The target is a nucleoside deaminase from Streptomyces.

Target sequence: MESIDAETARAWLATAVAEARAGLAEGGVPVGAALYGADGTLLGRGRNRRVQDGDPSVHAETAAFRAAGRQRSYRGTTMVTTLSPCWYCSGLVRQFGIPRVVIGEAATFHGGHDWLAEHGVRIVLLDDPECAAMMRDFIARDTKGFYKEQSGFKK

Starting binder sequence: GEEEKARELLGPDDEHLRMQFEEMEMMMKEFKKDYEKYGKEDERVRNNYSFFLFIFREMINYIIRKKS

Every structure and outcome described here is a computational prediction, and none has been confirmed by experiment.

## Candidate 1: F51Y + M59I

The F51Y + M59I variant is predicted to be a weaker binder than the running best, here the starting design. Both positions lie in the binder's third helix, where Phe51 packs against target Tyr88, Leu92 and Gln95, and Met59 against target Trp87. One substitution adds a hydroxyl and the other puts a branched side chain in place of a flexible one. The variant has no reliable placement on the target, so neither can be singled out.

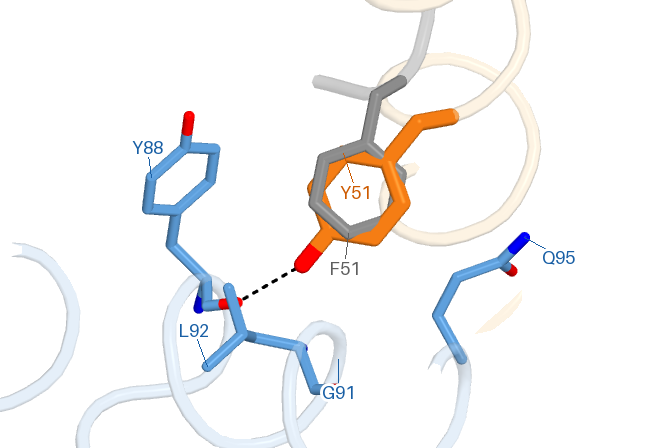
F51Y beside target Tyr88, Gly91, Leu92 and Gln95, with the old side chain gray, the new one orange and the target blue. These views use one predicted model apiece and draw its polar contacts as dashes; only those that persist from model to model count as bonds in the text.

## Candidate 2: E23L + M59W

In the E23L + M59W variant, predicted recognition of the target is far poorer than in the running best. Leucine cannot make the salt bridge that Glu23, in the binder's second helix, forms with target Arg50. Tryptophan may also be too bulky for the space Met59 fills against target Trp87. Both explanations are tentative, since the modelled complex is uncertain.

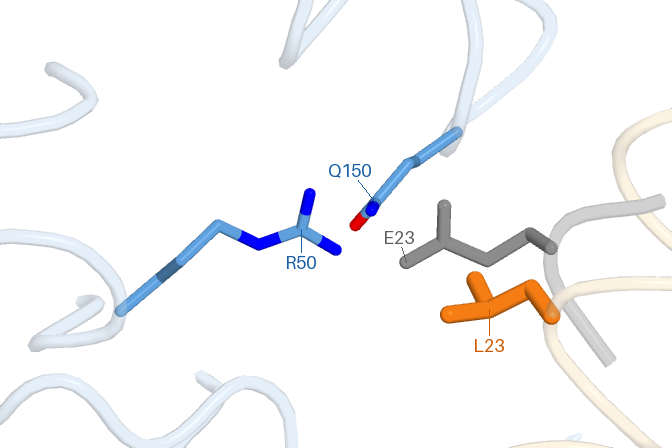
E23L with target Arg50 and Gln150.

## Candidate 3: E15Y + Q20H

With E15Y + Q20H, predicted binding weakens. In the binder's second helix, Glu15 has no steady target contact, whereas Gln20 hydrogen bonds to the backbone of target Trp87 and packs against Trp87 and Phe109. A rigid histidine ring may not reproduce the reach of the glutamine amide, but no dependable pose emerges to test this.

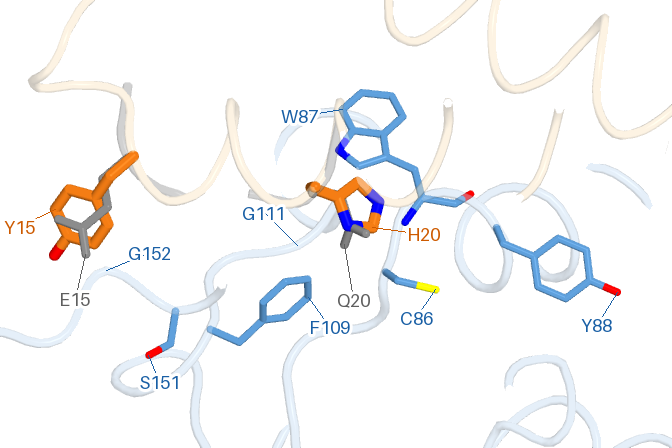
E15Y and Q20H among target residues including Cys86, Trp87 and Phe109.

## Candidate 4: F51R + Y62P

Consider F51R + Y62P. Relative to the running best, the predicted affinity is sharply lowered. The binder's third helix gives up the aromatic rings of Phe51, at target Tyr88 and Leu92, and Tyr62, at target Trp87 and Trp115. The model cannot place this variant with confidence. A charge on a largely nonpolar patch and a helix-breaking proline are both plausible causes.

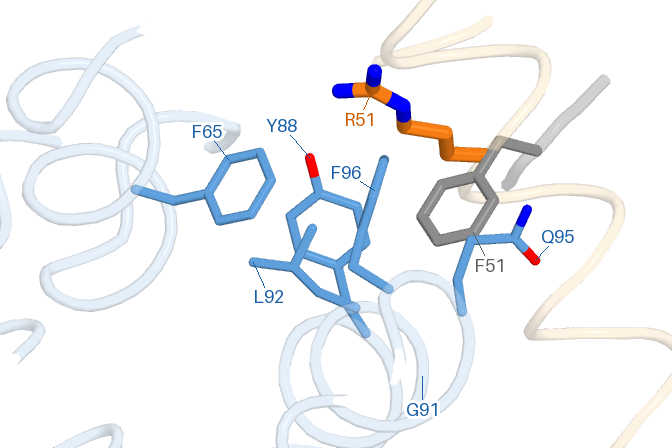
F51R with target residues including Tyr88, Leu92, Gln95 and Phe96.

## Candidate 5: E2R + Q20H

The E2R + Q20H variant is expected to bind more weakly than the running best. Glu2, in the binder's first helix, has no steady contact with the target, and again the binding pose is unresolved. Q20H has now fared poorly with two partners that lie off the interface, which suggests that the glutamine's fit against target Trp87 and Phe109 matters.

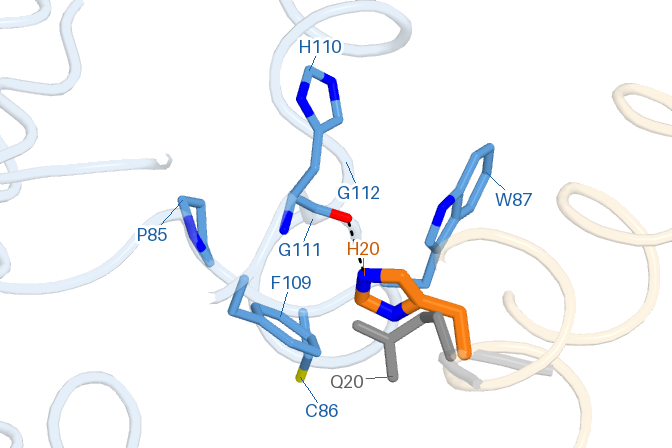
Q20H near target Cys86, Trp87, Phe109 and His110.

## Candidate 6: I55V

In the I55V variant, modelled recognition of the target improves over the running best. Like isoleucine, valine at this third-helix position packs on target Gly91. Binder His16 gains packing on target Phe153, and binder Phe54 on target Arg94, while binder Gln20 loses its packing on Trp87 and binder Glu23 its salt bridge to Arg50. Glycine has no side chain, so the smaller valine may let the helix settle closer. I55V is carried forward.

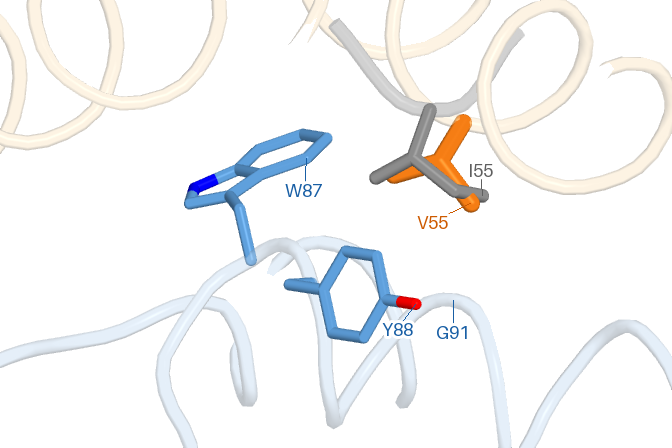
I55V with target Trp87, Tyr88 and Gly91.

## Candidate 7: P12Q + Y62R

With P12Q + Y62R, predicted binding weakens greatly. Binder Pro12 sits in a loop without steady target contact, while binder Tyr62 lies against target Trp87 and Trp115. Arginine probably covers those indole rings less well than an aromatic side chain does, though removing the proline could also loosen the loop. The pose is too uncertain to decide.

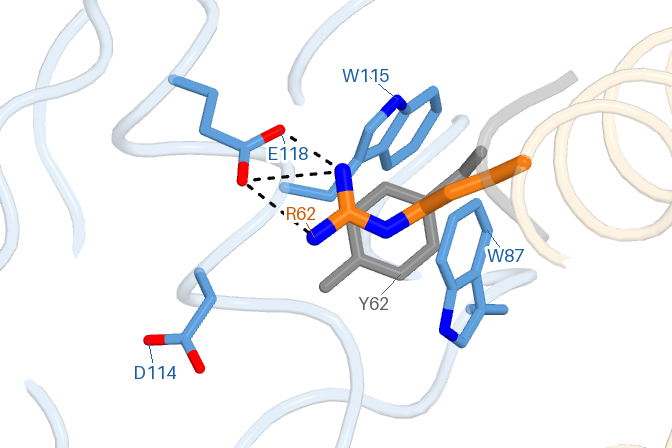
Y62R with target Trp87, Asp114, Trp115 and Glu118.

## Candidate 8: M26K + Y62W

Consider M26K + Y62W. The computed affinity is raised relative to the running best. Binder position 26, in the second helix, makes no steady target contact as either residue. Binder Trp62 keeps the packing on target Trp87 and Trp115 and adds a hydrogen bond to target Glu118, although the recent His16–Phe153 and Phe54–Arg94 contacts disappear. A broad ring with an NH donor seems suited to this site, but its effect is not isolated. Both substitutions are kept.

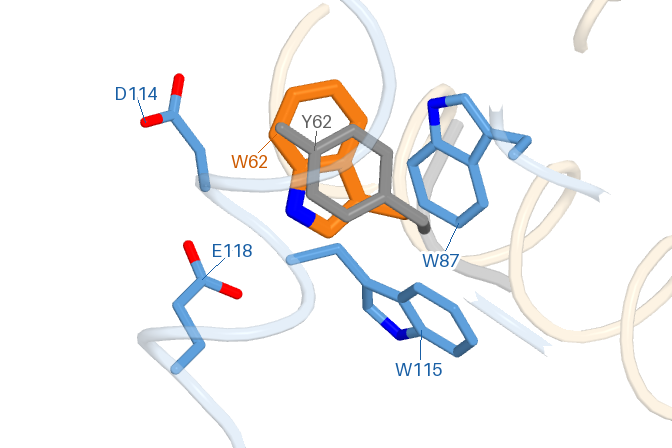
Y62W with target Trp87, Asp114, Trp115 and Glu118.

## Candidate 9: R18D + E58A

The R18D + E58A variant is predicted to be a much weaker binder than the running best, and it has no trustworthy pose. Binder Arg18, in the second helix, lacks a steady target contact. Binder Glu58, in the third, forms a salt bridge with target Arg94 and both hydrogen bonds to and packs on target Trp115. Alanine can supply neither polar interaction, making it the likelier cause, though the charge reversal at 18 may contribute.

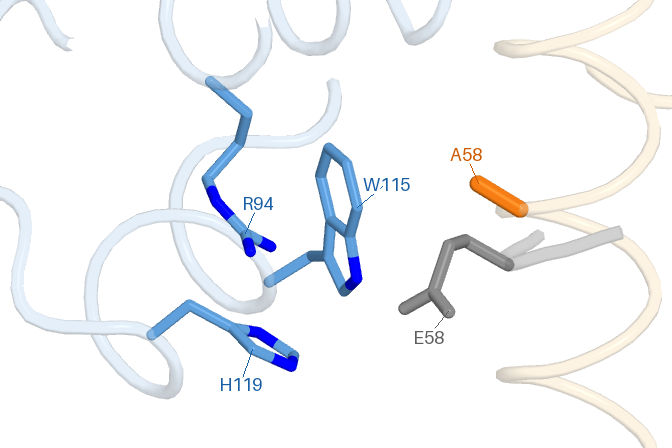
E58A with target Arg94, Trp115 and His119.

## Candidate 10: E15D + M59F

In the E15D + M59F variant, predicted recognition is far poorer than in the running best. Binder Glu15 by now packs on target Lys154, a contact the shorter aspartate loses. Binder Phe59 still packs on target Trp87. However, binder His16 and Gln20 lose their hydrogen bonds to the backbone of target His110, and His16 leaves Phe109. Binder Glu23 regains target Arg50 and binder Glu30 meets target Pro56, apparently without compensating. The stiff phenyl ring may shift the binder away from the His110 loop.

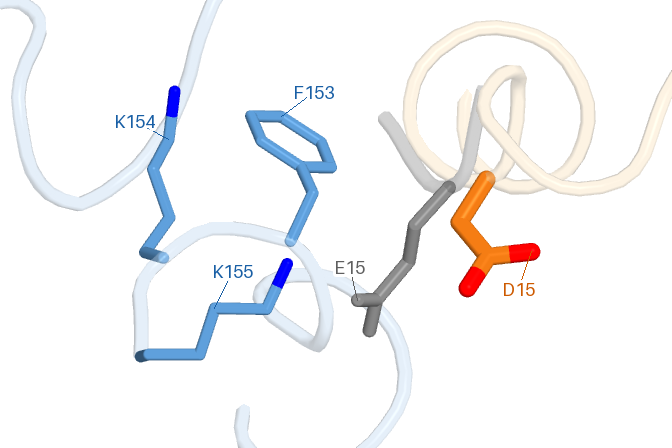
E15D with target Phe153, Lys154 and Lys155.

## Candidate 11: F54W

With F54W, predicted binding improves. In the binder's third helix, Phe54 only grazes target Arg94 and Gln95, whereas Trp54 packs against target Gly91, Arg94 and Trp115. The larger indole probably fills space that phenylalanine leaves open, lying over the glycine and along the arginine side chain. F54W joins the running best.

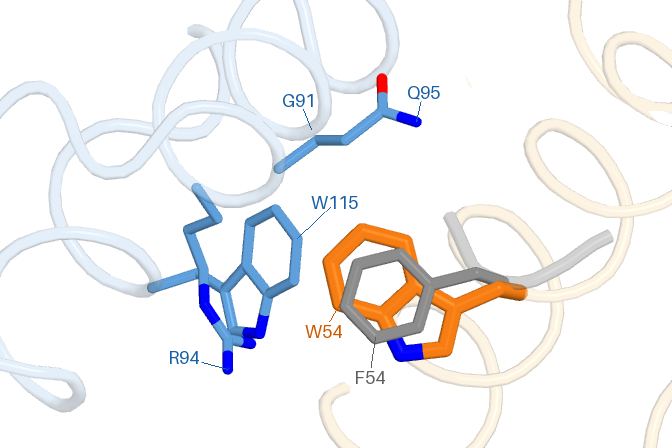
F54W with target Gly91, Arg94, Gln95 and Trp115.

## Candidate 12: M19T + F51P

Consider M19T + F51P. Against the running best, the expected affinity falls steeply. In the binder's second helix, Met19 packs on target Tyr147 and Phe153, while Thr19 meets Ser151 and Gly152 instead. Binder Pro51 makes a backbone hydrogen bond to target Gln95 but loses the phenylalanine's packing on Tyr88, Gly91, Leu92 and Gln95. Binder Trp54 also moves from Gly91 to Gln95. Losing the ring and straining the helix could both contribute.

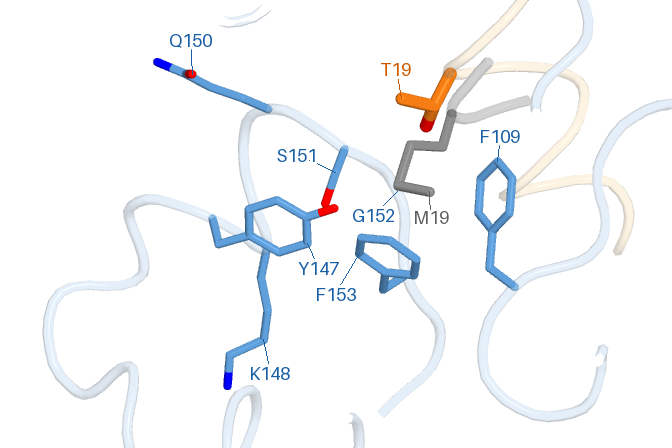
M19T with target residues including Tyr147, Ser151, Gly152 and Phe153.

## Candidate 13: L17I + F51A

The L17I + F51A variant is modelled as a far weaker binder than the running best. Binder Leu17, in the second helix, only brushes target Trp87, and isoleucine makes no steady contact. Binder Ala51, like proline, is left with a backbone hydrogen bond to target Gln95. Binder Trp54 loses its packing on Gly91, and binder His16 and Glu58 lose hydrogen bonds to the target, despite new packing by His16 on Lys154 and binder Met24 on Tyr88. Alanine suits a helix, so the missing ring at 51 looks like the shared problem.

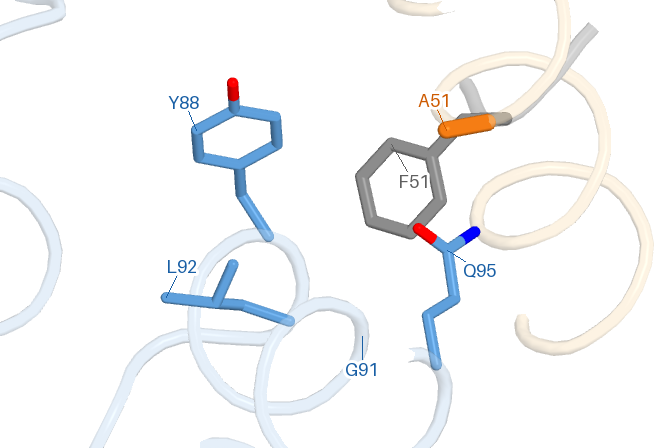
F51A with target Tyr88, Gly91, Leu92 and Gln95.

## Candidate 14: M19E

In the M19E variant, computed recognition of the target is poorer than in the running best. Binder Met19 lies against target Tyr147 and Phe153, but glutamate makes only glancing contact with target Gln150 and Lys154. A carboxylate near aromatic rings, with no firm salt bridge to offset it, may be unfavorable.

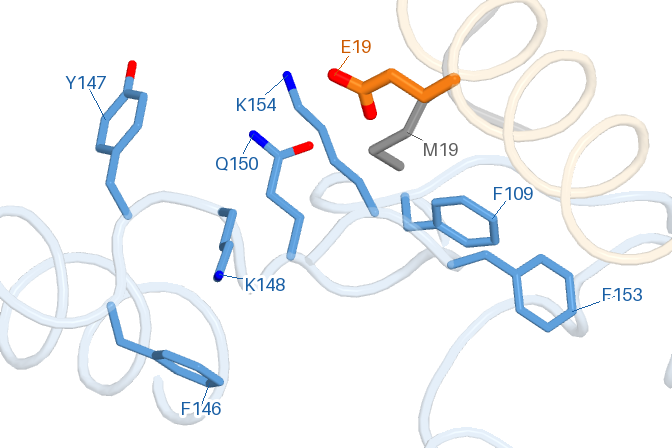
M19E with target residues including Tyr147, Gln150, Phe153 and Lys154.

## Candidate 15: M19I

With M19I, predicted binding holds steady, and the running best is unchanged. Binder Ile19 makes no lasting target contact, so the methionine's packing on target Tyr147 and Phe153 appears dispensable. The penalty for glutamate is therefore more likely to come from its charge than from the lost packing.

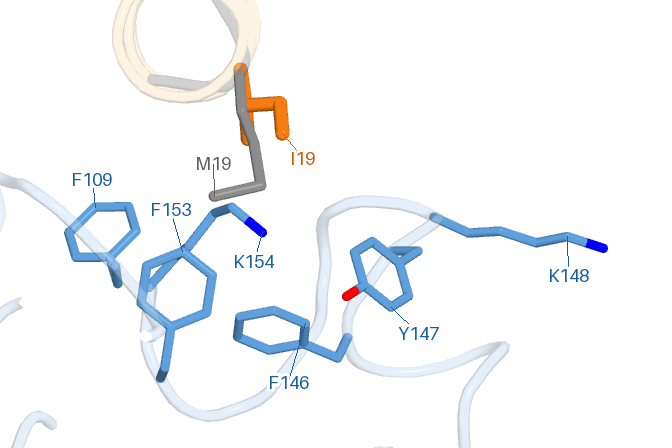
M19I with target residues including Phe109, Tyr147 and Phe153.

## Candidate 16: F51Y

Consider F51Y alone. Relative to the running best, the predicted affinity is neither raised nor lowered, so Phe51 stays. Binder Tyr51 preserves the packing on target Tyr88, Gly91, Leu92 and Gln95 and adds hydrogen bonds to the backbone of Tyr88 and Leu92, while binder Met19 picks up target Ser151. The new bonds may merely repay the cost of taking the hydroxyl out of water. This result casts suspicion on M59I in the first candidate, although the binder has since changed.

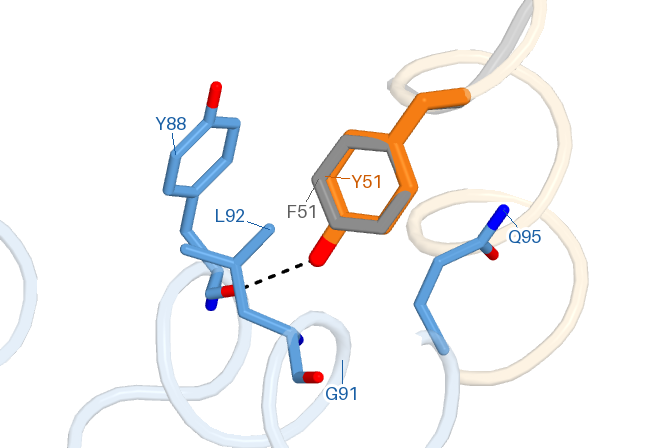
F51Y with target Tyr88, Gly91, Leu92 and Gln95.

## Candidate 17: F51E + K66R

The F51E + K66R variant is expected to be a weaker binder than the running best. Binder Glu51 packs on target Gln95 and makes a backbone hydrogen bond to it, but leaves Tyr88, Gly91 and Leu92. In the same helix, Arg66 keeps the lysine's salt bridge to target Glu118, while Arg65 loses its own and Glu58 loses its hydrogen bond to target Trp115. Binder Glu23, Met24 and Trp54 gain contacts with target Arg50, Tyr88 and Gln95, respectively. The absent aromatic ring is again the likeliest cause.

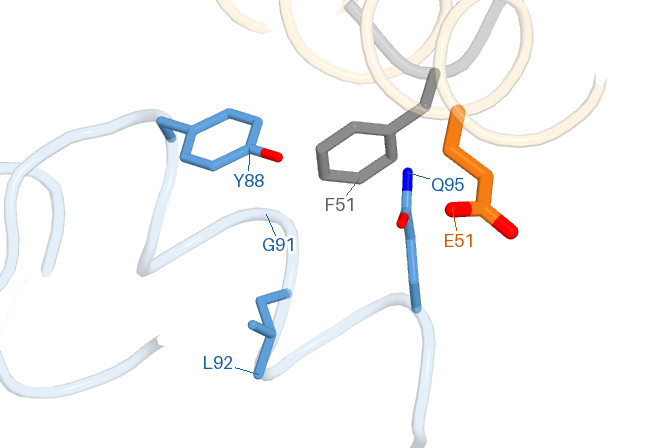
F51E with target Tyr88, Gly91, Leu92 and Gln95.

## Candidate 18: E15I + F52I

In the E15I + F52I variant, predicted recognition improves over the running best. Binder position 15 has no steady target contact before or after, and Ile52, in the binder's third helix, packs on target Tyr88 as the phenylalanine does. The contacts do not explain the gain or show which substitution provides it. Both are retained.

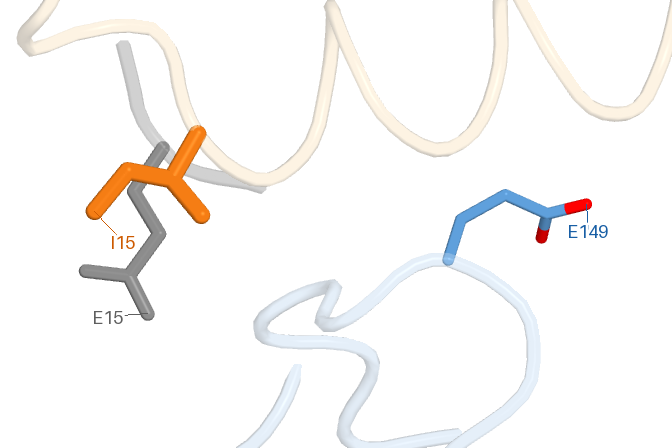
E15I with target Glu149.

## The final design

The best design overall carries E15I + M26K + F52I + F54W + I55V + Y62W. It is predicted to bind far better than the starting design, with a confidently modelled interface.

Final binder sequence: GEEEKARELLGPDDIHLRMQFEEMEKMMKEFKKDYEKYGKEDERVRNNYSFILWVFREMINWIIRKKS

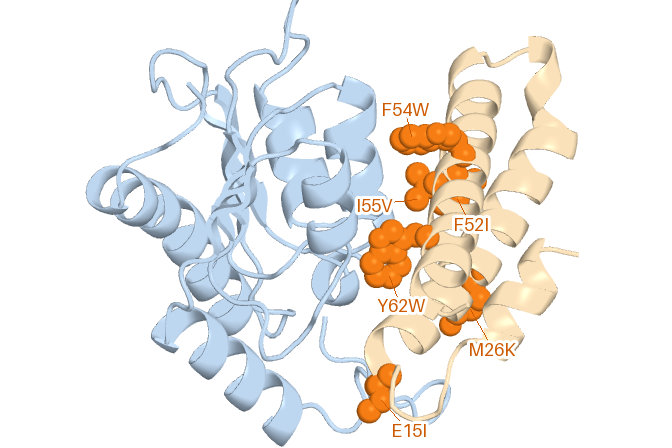
The final complex, with the target pale blue, the binder pale orange and the side chains that differ from the start as orange spheres.

## What the target wants from a binder

The predictions favor nonpolar cover for the target helix running from Trp87 to Gln95. Binder position 51 does best with an aromatic ring, either phenylalanine or tyrosine, while Met24, Met27, Phe31 and Ile52 gather around target Tyr88. Near target Gly91, tryptophan is preferred at binder position 54 and the smaller valine at 55, each supported by a single substitution. Target Trp87 is covered by binder Met59 and Trp62, the latter also reaching Trp115 and Glu118.

Around this core, the models favor matched polar groups. Binder His16 and Gln20 hydrogen bond to the target backbone at His110, and Gln20 also at Trp87. Binder Glu58 pairs with target Arg94 and Trp115, and binder Arg65 and Lys66 with target Glu118. The salt bridge from binder Glu23 to target Arg50 is present at the end, but it comes and goes and seems less important.

In the binder, the predictions argue against glutamate at 19 and, with less certainty because the substitutions come in pairs, against small or charged residues at 51, proline in the third helix, histidine at 20, alanine at 58, branched or aromatic replacements for Met59, and loss of the aromatic ring at 62.